Our target is the cation transport regulator ChaB: MPYKSRSALPEAVKSHLPKHAQDIYLAAFNHAWEEYKNPEDRRGDESREEVAHKVAWAAVKQKYQKSGDDWVEK

We start from this antibody Fv, numbered sequentially along each chain: VH: QVQLVQSGAEVKKPGSSVKVSCKASGGSDSIYTDSWVRQAPGQGLEWMGRILPIIDMTNYAQKFQGRVTITADKSTSTAYMELSSLRSEDTAVYYCARALYPFTSTYYNRALDVWGQGTAVTVSS VL: DIQMTQSPSSLSASVGDRVTITCRASQSIDDDLSWYQQKPGKAPKLLIYAADNLHSGVPSRFSGSGSGTDFTLTITSLQPEDFATYYCQQHYSSPYTFGQGTKVEIK

Modelled complex:
């Protein structure tokens, strides 16, 4: 399901990502949710939600890296 | 202002393979897909496949399944399309094209708004 | 596969004319349709995305409409630079097929 706002994001995302990274996650998830709505566009048996989370995390990792328990800009 | 620059024209014999490159420059904060579209002489546009490089996810038109491989090297911002077992009907101009997904929300994520200049591939016996 | 059928295949028109090109999908594609312009020897250029949204830098004489299966591209006052071939493309489901094209020629 698409996320309406940062407050709706999973707790692991909200508690570990700074606000700008949460904005990236939110946008990337919602775009991928729509882009991969049809199963024919997905690899194997991955669900729409699994693909959208993969894209969202990959987008965050382009600009942020893990430092201890938190994420910081590269 | 993303620009896509493709590798040069190729002449190939039937049964061989061709690998066309598509290098992006001027990128911005976005997610993107790279698609490959071909056009035989005097004919329309034919979608071949695409890649979402960020998670290495590909889709191919069934017609090309088994003969086409689309890859990307994120470190060089370059996508590749390889077509094997070439035949004379594969003679075409091959385009790469990009759909951009800006983080600020847009409808662009499906439309191909940036195109390479095209790569002419001639397959002759 | 979703088939995209354009009408007409070609047309002749004069500068200043109103031109209408249609695109029909073999099944509903919601608004997941784009329009492209292509001139000889050049790559296609995006005109309209999501059925009715004008791409940046495209003149306002171009417009798109439709949803579901029936879509229209309209040029309200044809200019000399508009003589080209026009393609629709669906983005609803892979493979993301194009229409066969509509050639707009000078009369």
């Amino acid at each position: 399901m698409p996320y309406k706002s940062r407050s709706a994001l999973p707790e692991a995302v909200k508690s570990h990502l700074p606000k700008h990274a949460q904005d990236i996650y939110l946008a990337a998830f919602n775009h991928a949710w729509e882009e991969y709505k049809n199963p024919e566009d997905r690899r194997g048996d991955e669900s729409r939600e699994e693909v959208a989370h993969k894209v969202a995390w990959a987008a965050v990792k382009q600009k942020y890296q893990k430092s201890g328990d938190d994420w910081v800009e590269k | 202002q993303v620009q896509l620059v493709q590798s040069g024209a190729e002449v190939k014999k039937p049964g061989s393979s061709v690998k066309v490159s598509c290098k992006a420059s001027g990128g911005s904060d976005s997610i993107y897909t790279d698609s490959w579209v071909r056009q035989a002489p005097g004919q329309g546009l034919e979608w071949m496949g695409r890649i979402l490089p960020i998670i290495d996810m590909t889709n191919y038109a069934q017609k090309f399944q088994g003969r086409v491989t689309i890859t990307a090297d994120k470190s060089t911002s370059t996508a590749y399309m390889e077509l094997s077992s070439l035949r004379s009907e594969d003679t075409a101009v091959y385009y790469c094209a990009r759909a951009l997904y800006p983080f600020t929300s847009t409808y662009y994520n499906r439309a191909l708004d940036v195109w390479g200049q095209g790569t002419a591939v001639t397959v002759s016996s | 596969d979703i088939q995209m059928t354009q009408s007409p295949s070609s047309l002749s028109a004069s500068v200043g004319d109103r031109v209408t090109i249609t695109c029909r999908a073999s099944q509903s594609i919601d608004d997941d349709l784009s329009w492209y312009q292509q001139k000889p020897g050049k790559a296609p250029k995006l005109l309209i995305y999501a059925a009715d949204n004008l791409h940046s830098g495209v003149p306002s004489r171009f417009s798109g409409s439709g949803s579901g299966t029936d879509f229209t591209l309209t040029i309200t006052s044809l200019q000399p630079e508009d003589f080209a071939t026009y393609y629709c493309q669906q983005h609803y489901s892979s493979p993301y097929t194009f229409g066969q094209g509509t050639k707009v020629e000078i009369k």

Every structure and effect on binding here is a computed prediction, plausible perhaps, but never measured.

Let's begin with D to T at position 56 and N to G at position 59, both heavy-chain mutations. This variant should bind the target about as well as the parent sequence. Threonine makes a backbone hydrogen bond with target R43, while glycine gives up asparagine's hydrogen bond to the backbone of target D41, and light-chain S94 lets go of D41 too. These shifts may offset each other. We keep the parent sequence.

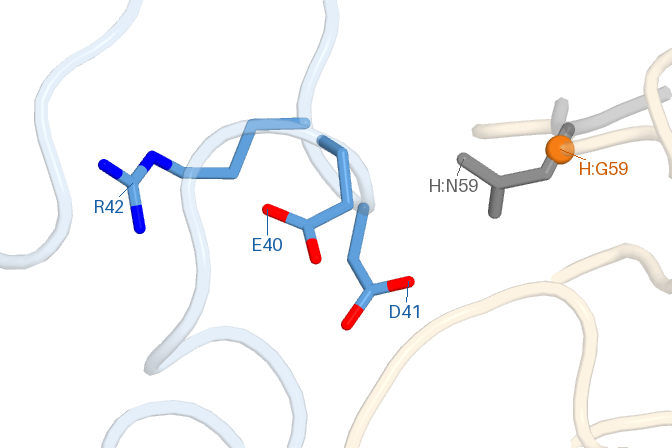
Heavy-chain N to G at position 59, with the old residue in gray, the new in orange, and target E40, D41 and R42 in blue. These views use one predicted model apiece and draw its polar contacts as dashes; only those that persist from model to model count as bonds in the text.

The heavy-chain pair R to G at position 50 and Y to I at position 101 is a predicted loss for binding. Both original residues engage target E35, arginine through a salt bridge and tyrosine through a hydrogen bond. Neither replacement does, although isoleucine still rests against target H31. Depriving that carboxylate of partners is the likely cost, and we drop the pair.

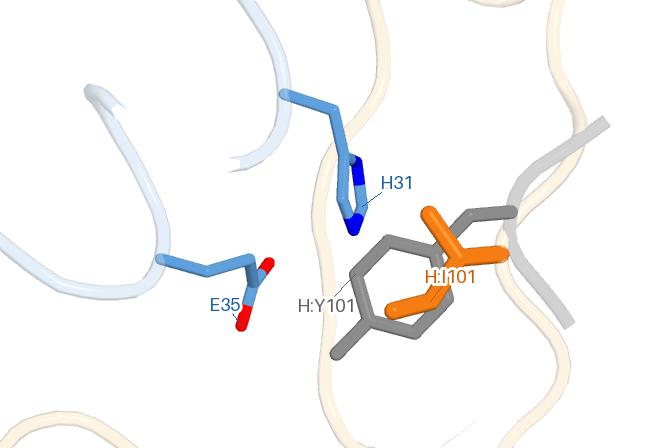
Heavy-chain Y to I at position 101, beside target H31 and E35.

Following light-chain S to R at position 93, the binder is expected to hold about as tightly as the parent sequence. Serine's hydrogen bond to target E40 gives way to an arginine lying along target N38 and E40. Despite the opposite charges, no salt bridge appears. Serine stays.

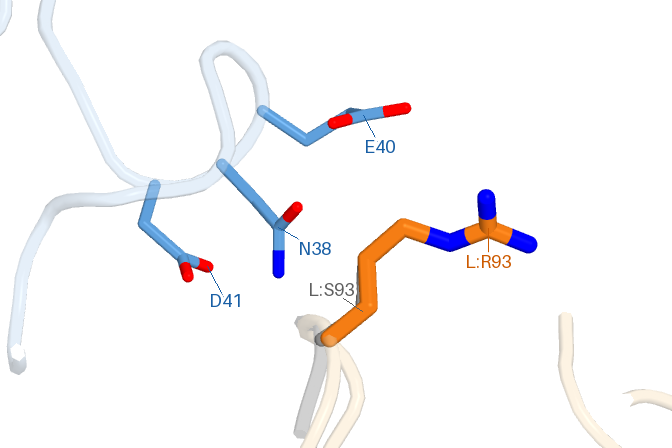
Light-chain S to R at position 93, near target N38, E40 and D41.

Now the mutation is heavy-chain T to Y at position 33. The predicted effect on the binder's hold: tighter. Threonine has no lasting contact with ChaB, whereas tyrosine reaches target H31 and E35 and hydrogen-bonds to the histidine. Heavy-chain I31 also meets that histidine, though heavy-chain Y101 eases off the glutamate. The longer side chain seems to fill unused space, and this design becomes the parent sequence.

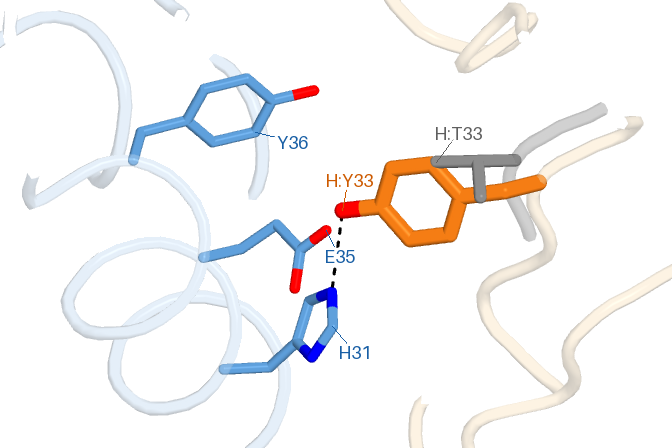
Heavy-chain T to Y at position 33, with target H31, E35 and Y36.

The design with heavy-chain L to E at position 52 should bind far less tightly than the parent sequence. Leucine sits against target Y36. Glutamate keeps that contact and adds a hydrogen bond, and heavy-chain R110 even gains a salt bridge to target D41, so the contacts alone don't explain it. Perhaps burying a charge near an acidic stretch of the target costs more than those bonds repay. We keep leucine.

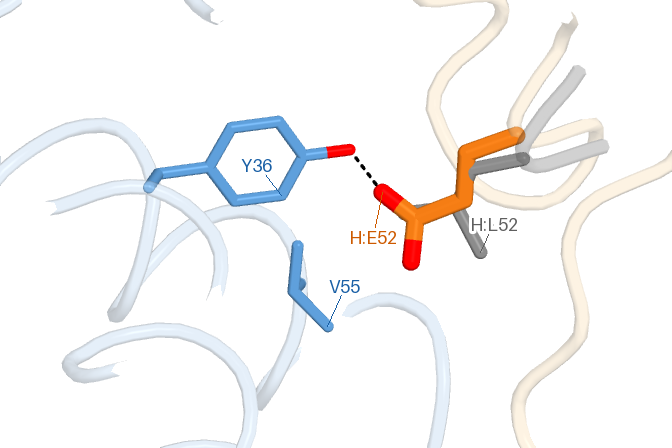
Heavy-chain L to E at position 52, with target Y36 and V55.

Together, heavy-chain M to K at position 57, N to A at position 59 and Y to W at position 108 are a computed loss for binding. Lysine finds a salt bridge with target E46 but loses methionine's contacts with target R43 and V51. Tryptophan reaches target N30 but lacks tyrosine's hydrogen bond to target E35, and alanine removes only a glancing contact. The new salt bridge apparently can't cover the losses, so none of these is kept.

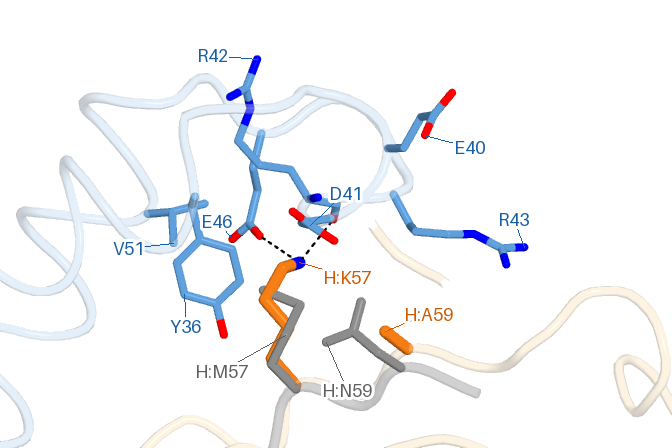
Heavy-chain M to K at position 57 and N to A at position 59, with target residues including Y36, R42, E46 and V51.

Following heavy-chain D to S at position 29 and R to Y at position 110, the binder is predicted to bind much less tightly. Aspartate's salt bridge to target K63 disappears, as does arginine's to target E35, which tyrosine only grazes. The antibody also shifts on ChaB, and heavy-chain I54 leaves target Q62. The charge pairs may anchor the orientation, though we can't separate their roles. The parent sequence stands.

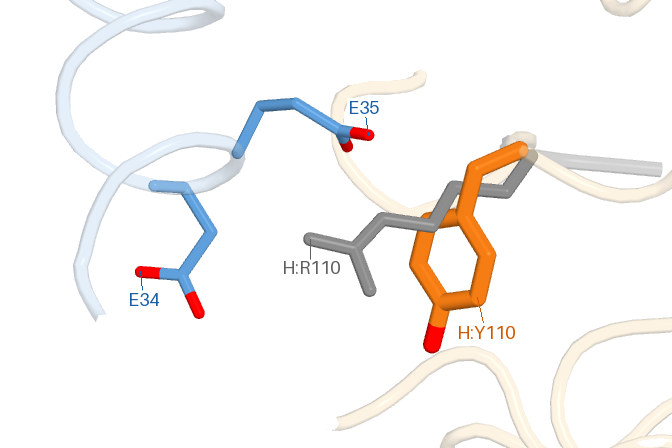
Heavy-chain R to Y at position 110, beside target E34 and E35.

Take heavy-chain Y to N at position 101. Its modelled effect on the hold: looser. The tyrosine ring leans on target H31, while the shorter asparagine finds no stable partner, and heavy-chain Y108 loses touch with target E34. This suggests that the ring both covers the histidine and supports its own loop, CDR-H3. Tyrosine stays.

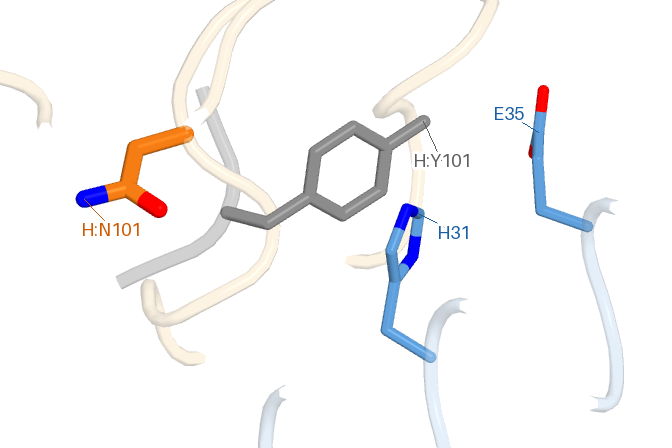
Heavy-chain Y to N at position 101, with target H31 and E35.

The variant with heavy-chain I to L at position 54 should bind more tightly than the parent sequence. From CDR-H2, isoleucine touches target A58 and Q62; leucine keeps both and extends to V55 and A59 on the same helix. The side chains are equal in size, so moving the branch point probably gives a better fit to this largely nonpolar patch. We carry leucine forward.

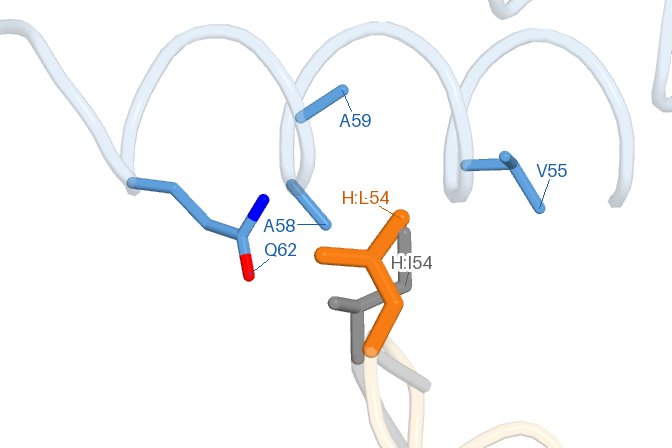
Heavy-chain I to L at position 54, facing target V55, A58, A59 and Q62.

Combining heavy-chain R to Y at position 50 with L to A at position 54 is a large predicted loss for binding. The complex can't be modelled reliably, so we have no new contacts to read. We can only infer that removing the charge paired with target E35, while trimming the side chain against the helix, takes away too much. Both mutations are discarded.

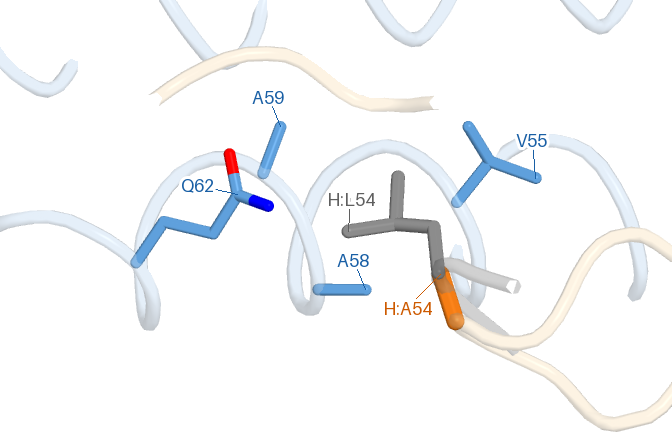
Heavy-chain L to A at position 54, with target V55, A58, A59 and Q62.

Following heavy-chain D to S at position 56 and M to Y at position 57, plus light-chain H to R at position 91, the binder is expected to bind more tightly. Tyrosine gives up methionine's contact with target V51 but hydrogen-bonds to target E46 and the backbone of R43. Serine merely brushes R43, where aspartate has a backbone hydrogen bond, and the new arginine just reaches target E35. The extra hydrogen bonding may help, as may a more positive binder facing acidic residues. All three mutations enter the parent sequence.

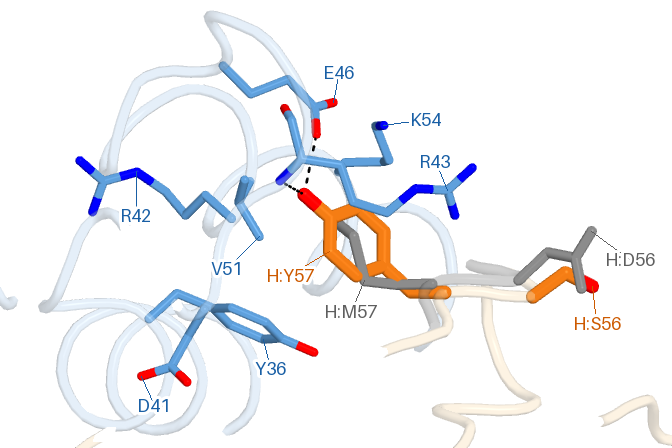
Heavy-chain M to Y at position 57 and D to S at position 56, with target residues including Y36, R43 and E46.

Next, a reversal: heavy-chain Y to M at position 57. The predicted hold: neither tighter nor looser. Methionine lies against target Y36 and V51, without the hydrogen bonds to target R43 and E46. So nonpolar contact seems to serve about equally well here, and we can't credit the previous gain to tyrosine alone. The parent sequence retains tyrosine.

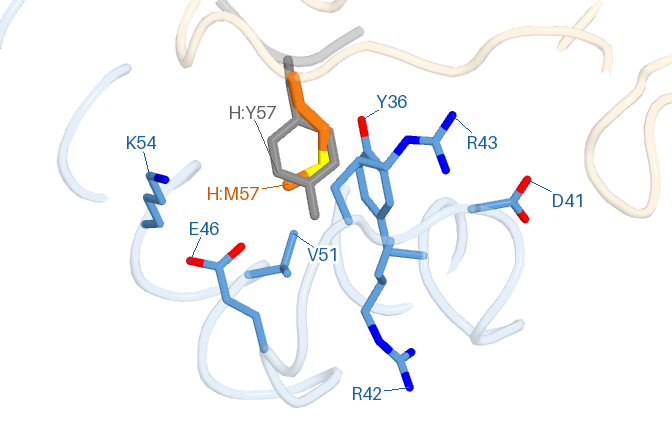
Heavy-chain Y to M at position 57, with target residues including Y36, E46 and V51.

A design with heavy-chain Y to F at position 33 and Y to F at position 57 should bind far less tightly than the parent sequence. Only the hydroxyls are removed, yet heavy-chain F33 parts from target H31, settling against E35 and Y36, and heavy-chain F57 lacks the hydrogen bonds to target R43 and E46. Since position 57 tolerates methionine, suspicion falls on position 33, although this design doesn't isolate it. We keep both tyrosines.

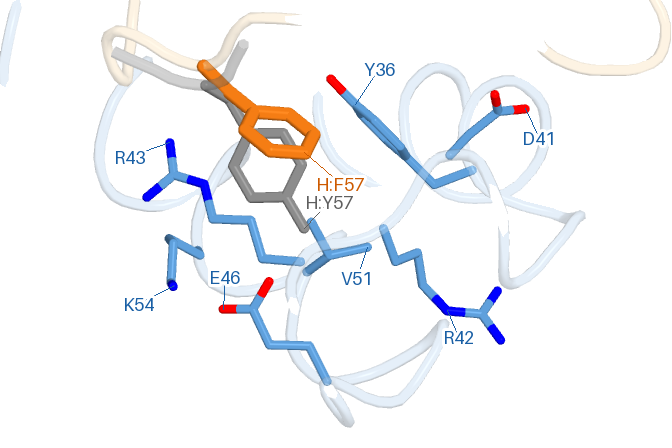
Heavy-chain Y to F at position 57, with target residues including Y36, D41, R43 and E46.

The heavy-chain set R to K at position 50, L to I at position 52 and S to T at position 56 is a large computed loss for binding. Lysine preserves the salt bridge to target E35, and threonine, like serine, skims target R43. Isoleucine, however, contacts target V55 instead of Y36, and heavy-chain I31 and Y33 both come away from target H31. New contacts form elsewhere, but even conservative swaps seem able to unsettle their neighbours. The parent sequence is unchanged.

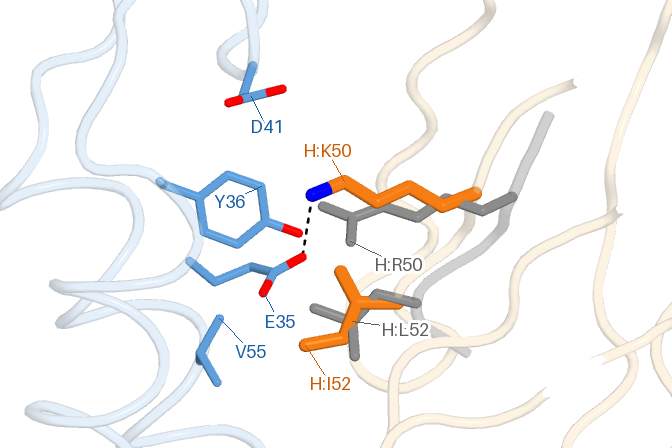
Heavy-chain R to K at position 50 and L to I at position 52, with target E35, Y36, D41 and V55.

Following heavy-chain S to G at position 30 and A to Y at position 111, the binder is predicted to bind more tightly. Neither position makes a lasting contact with ChaB, before or after. Elsewhere, light-chain S93 gains a hydrogen bond to target E40, and heavy-chain Y57 leaves target R42. That doesn't clearly explain the result; an effect on loop shape is one possibility. We keep both mutations.

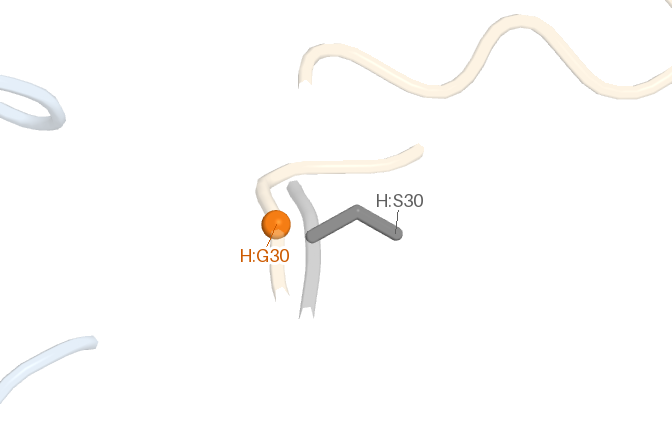
Heavy-chain S to G at position 30, with no target residue near enough to show.

That gives us the best design overall, confidently modelled and predicted to bind far better than the start: VH: QVQLVQSGAEVKKPGSSVKVSCKASGGSDGIYYDSWVRQAPGQGLEWMGRILPLISYTNYAQKFQGRVTITADKSTSTAYMELSSLRSEDTAVYYCARALYPFTSTYYNRYLDVWGQGTAVTVSS VL: DIQMTQSPSSLSASVGDRVTITCRASQSIDDDLSWYQQKPGKAPKLLIYAADNLHSGVPSRFSGSGSGTDFTLTITSLQPEDFATYYCQQRYSSPYTFGQGTKVEIK

It carries heavy-chain G30, Y33, L54, S56, Y57 and Y111, along with light-chain R91.

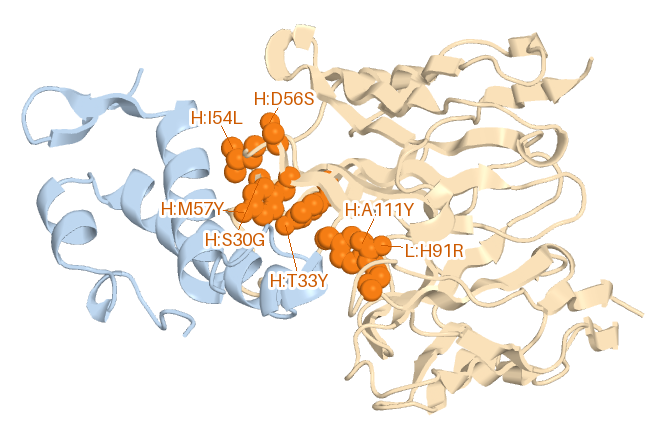
The whole final complex, with ChaB in pale blue, the binder in pale orange, and side chains that differ from the start as orange spheres.

So what does ChaB want from a binder? Around target H31 and E35, the predictions favor tyrosine at heavy-chain positions 33, 101 and 108, with heavy-chain R50 supplying a positive partner for the glutamate. Against target Y36 and the helix from V55 to Q62, they favor well-fitted nonpolar side chains, namely leucine at heavy-chain positions 52 and 54. The evidence is cleanest for positions 33, 52, 54 and 101, each changed on its own. Heavy-chain position 57 takes either tyrosine or methionine.

Around that core, the modelled interface has heavy-chain F103 on a nonpolar patch, heavy-chain D29 paired with target K63, and light-chain D30 and D32 paired with target K37, while CDR-L3 hydrogen-bonds along target N38 to D41.

The predictions argue against a negative charge at heavy-chain position 52 and a small polar residue at 101. From the combined mutations, they also caution against removing heavy-chain R50 or R110, or stripping the hydroxyl from heavy-chain Y33. On this surface, they favor a side chain that fits over one that simply adds a hydrogen bond.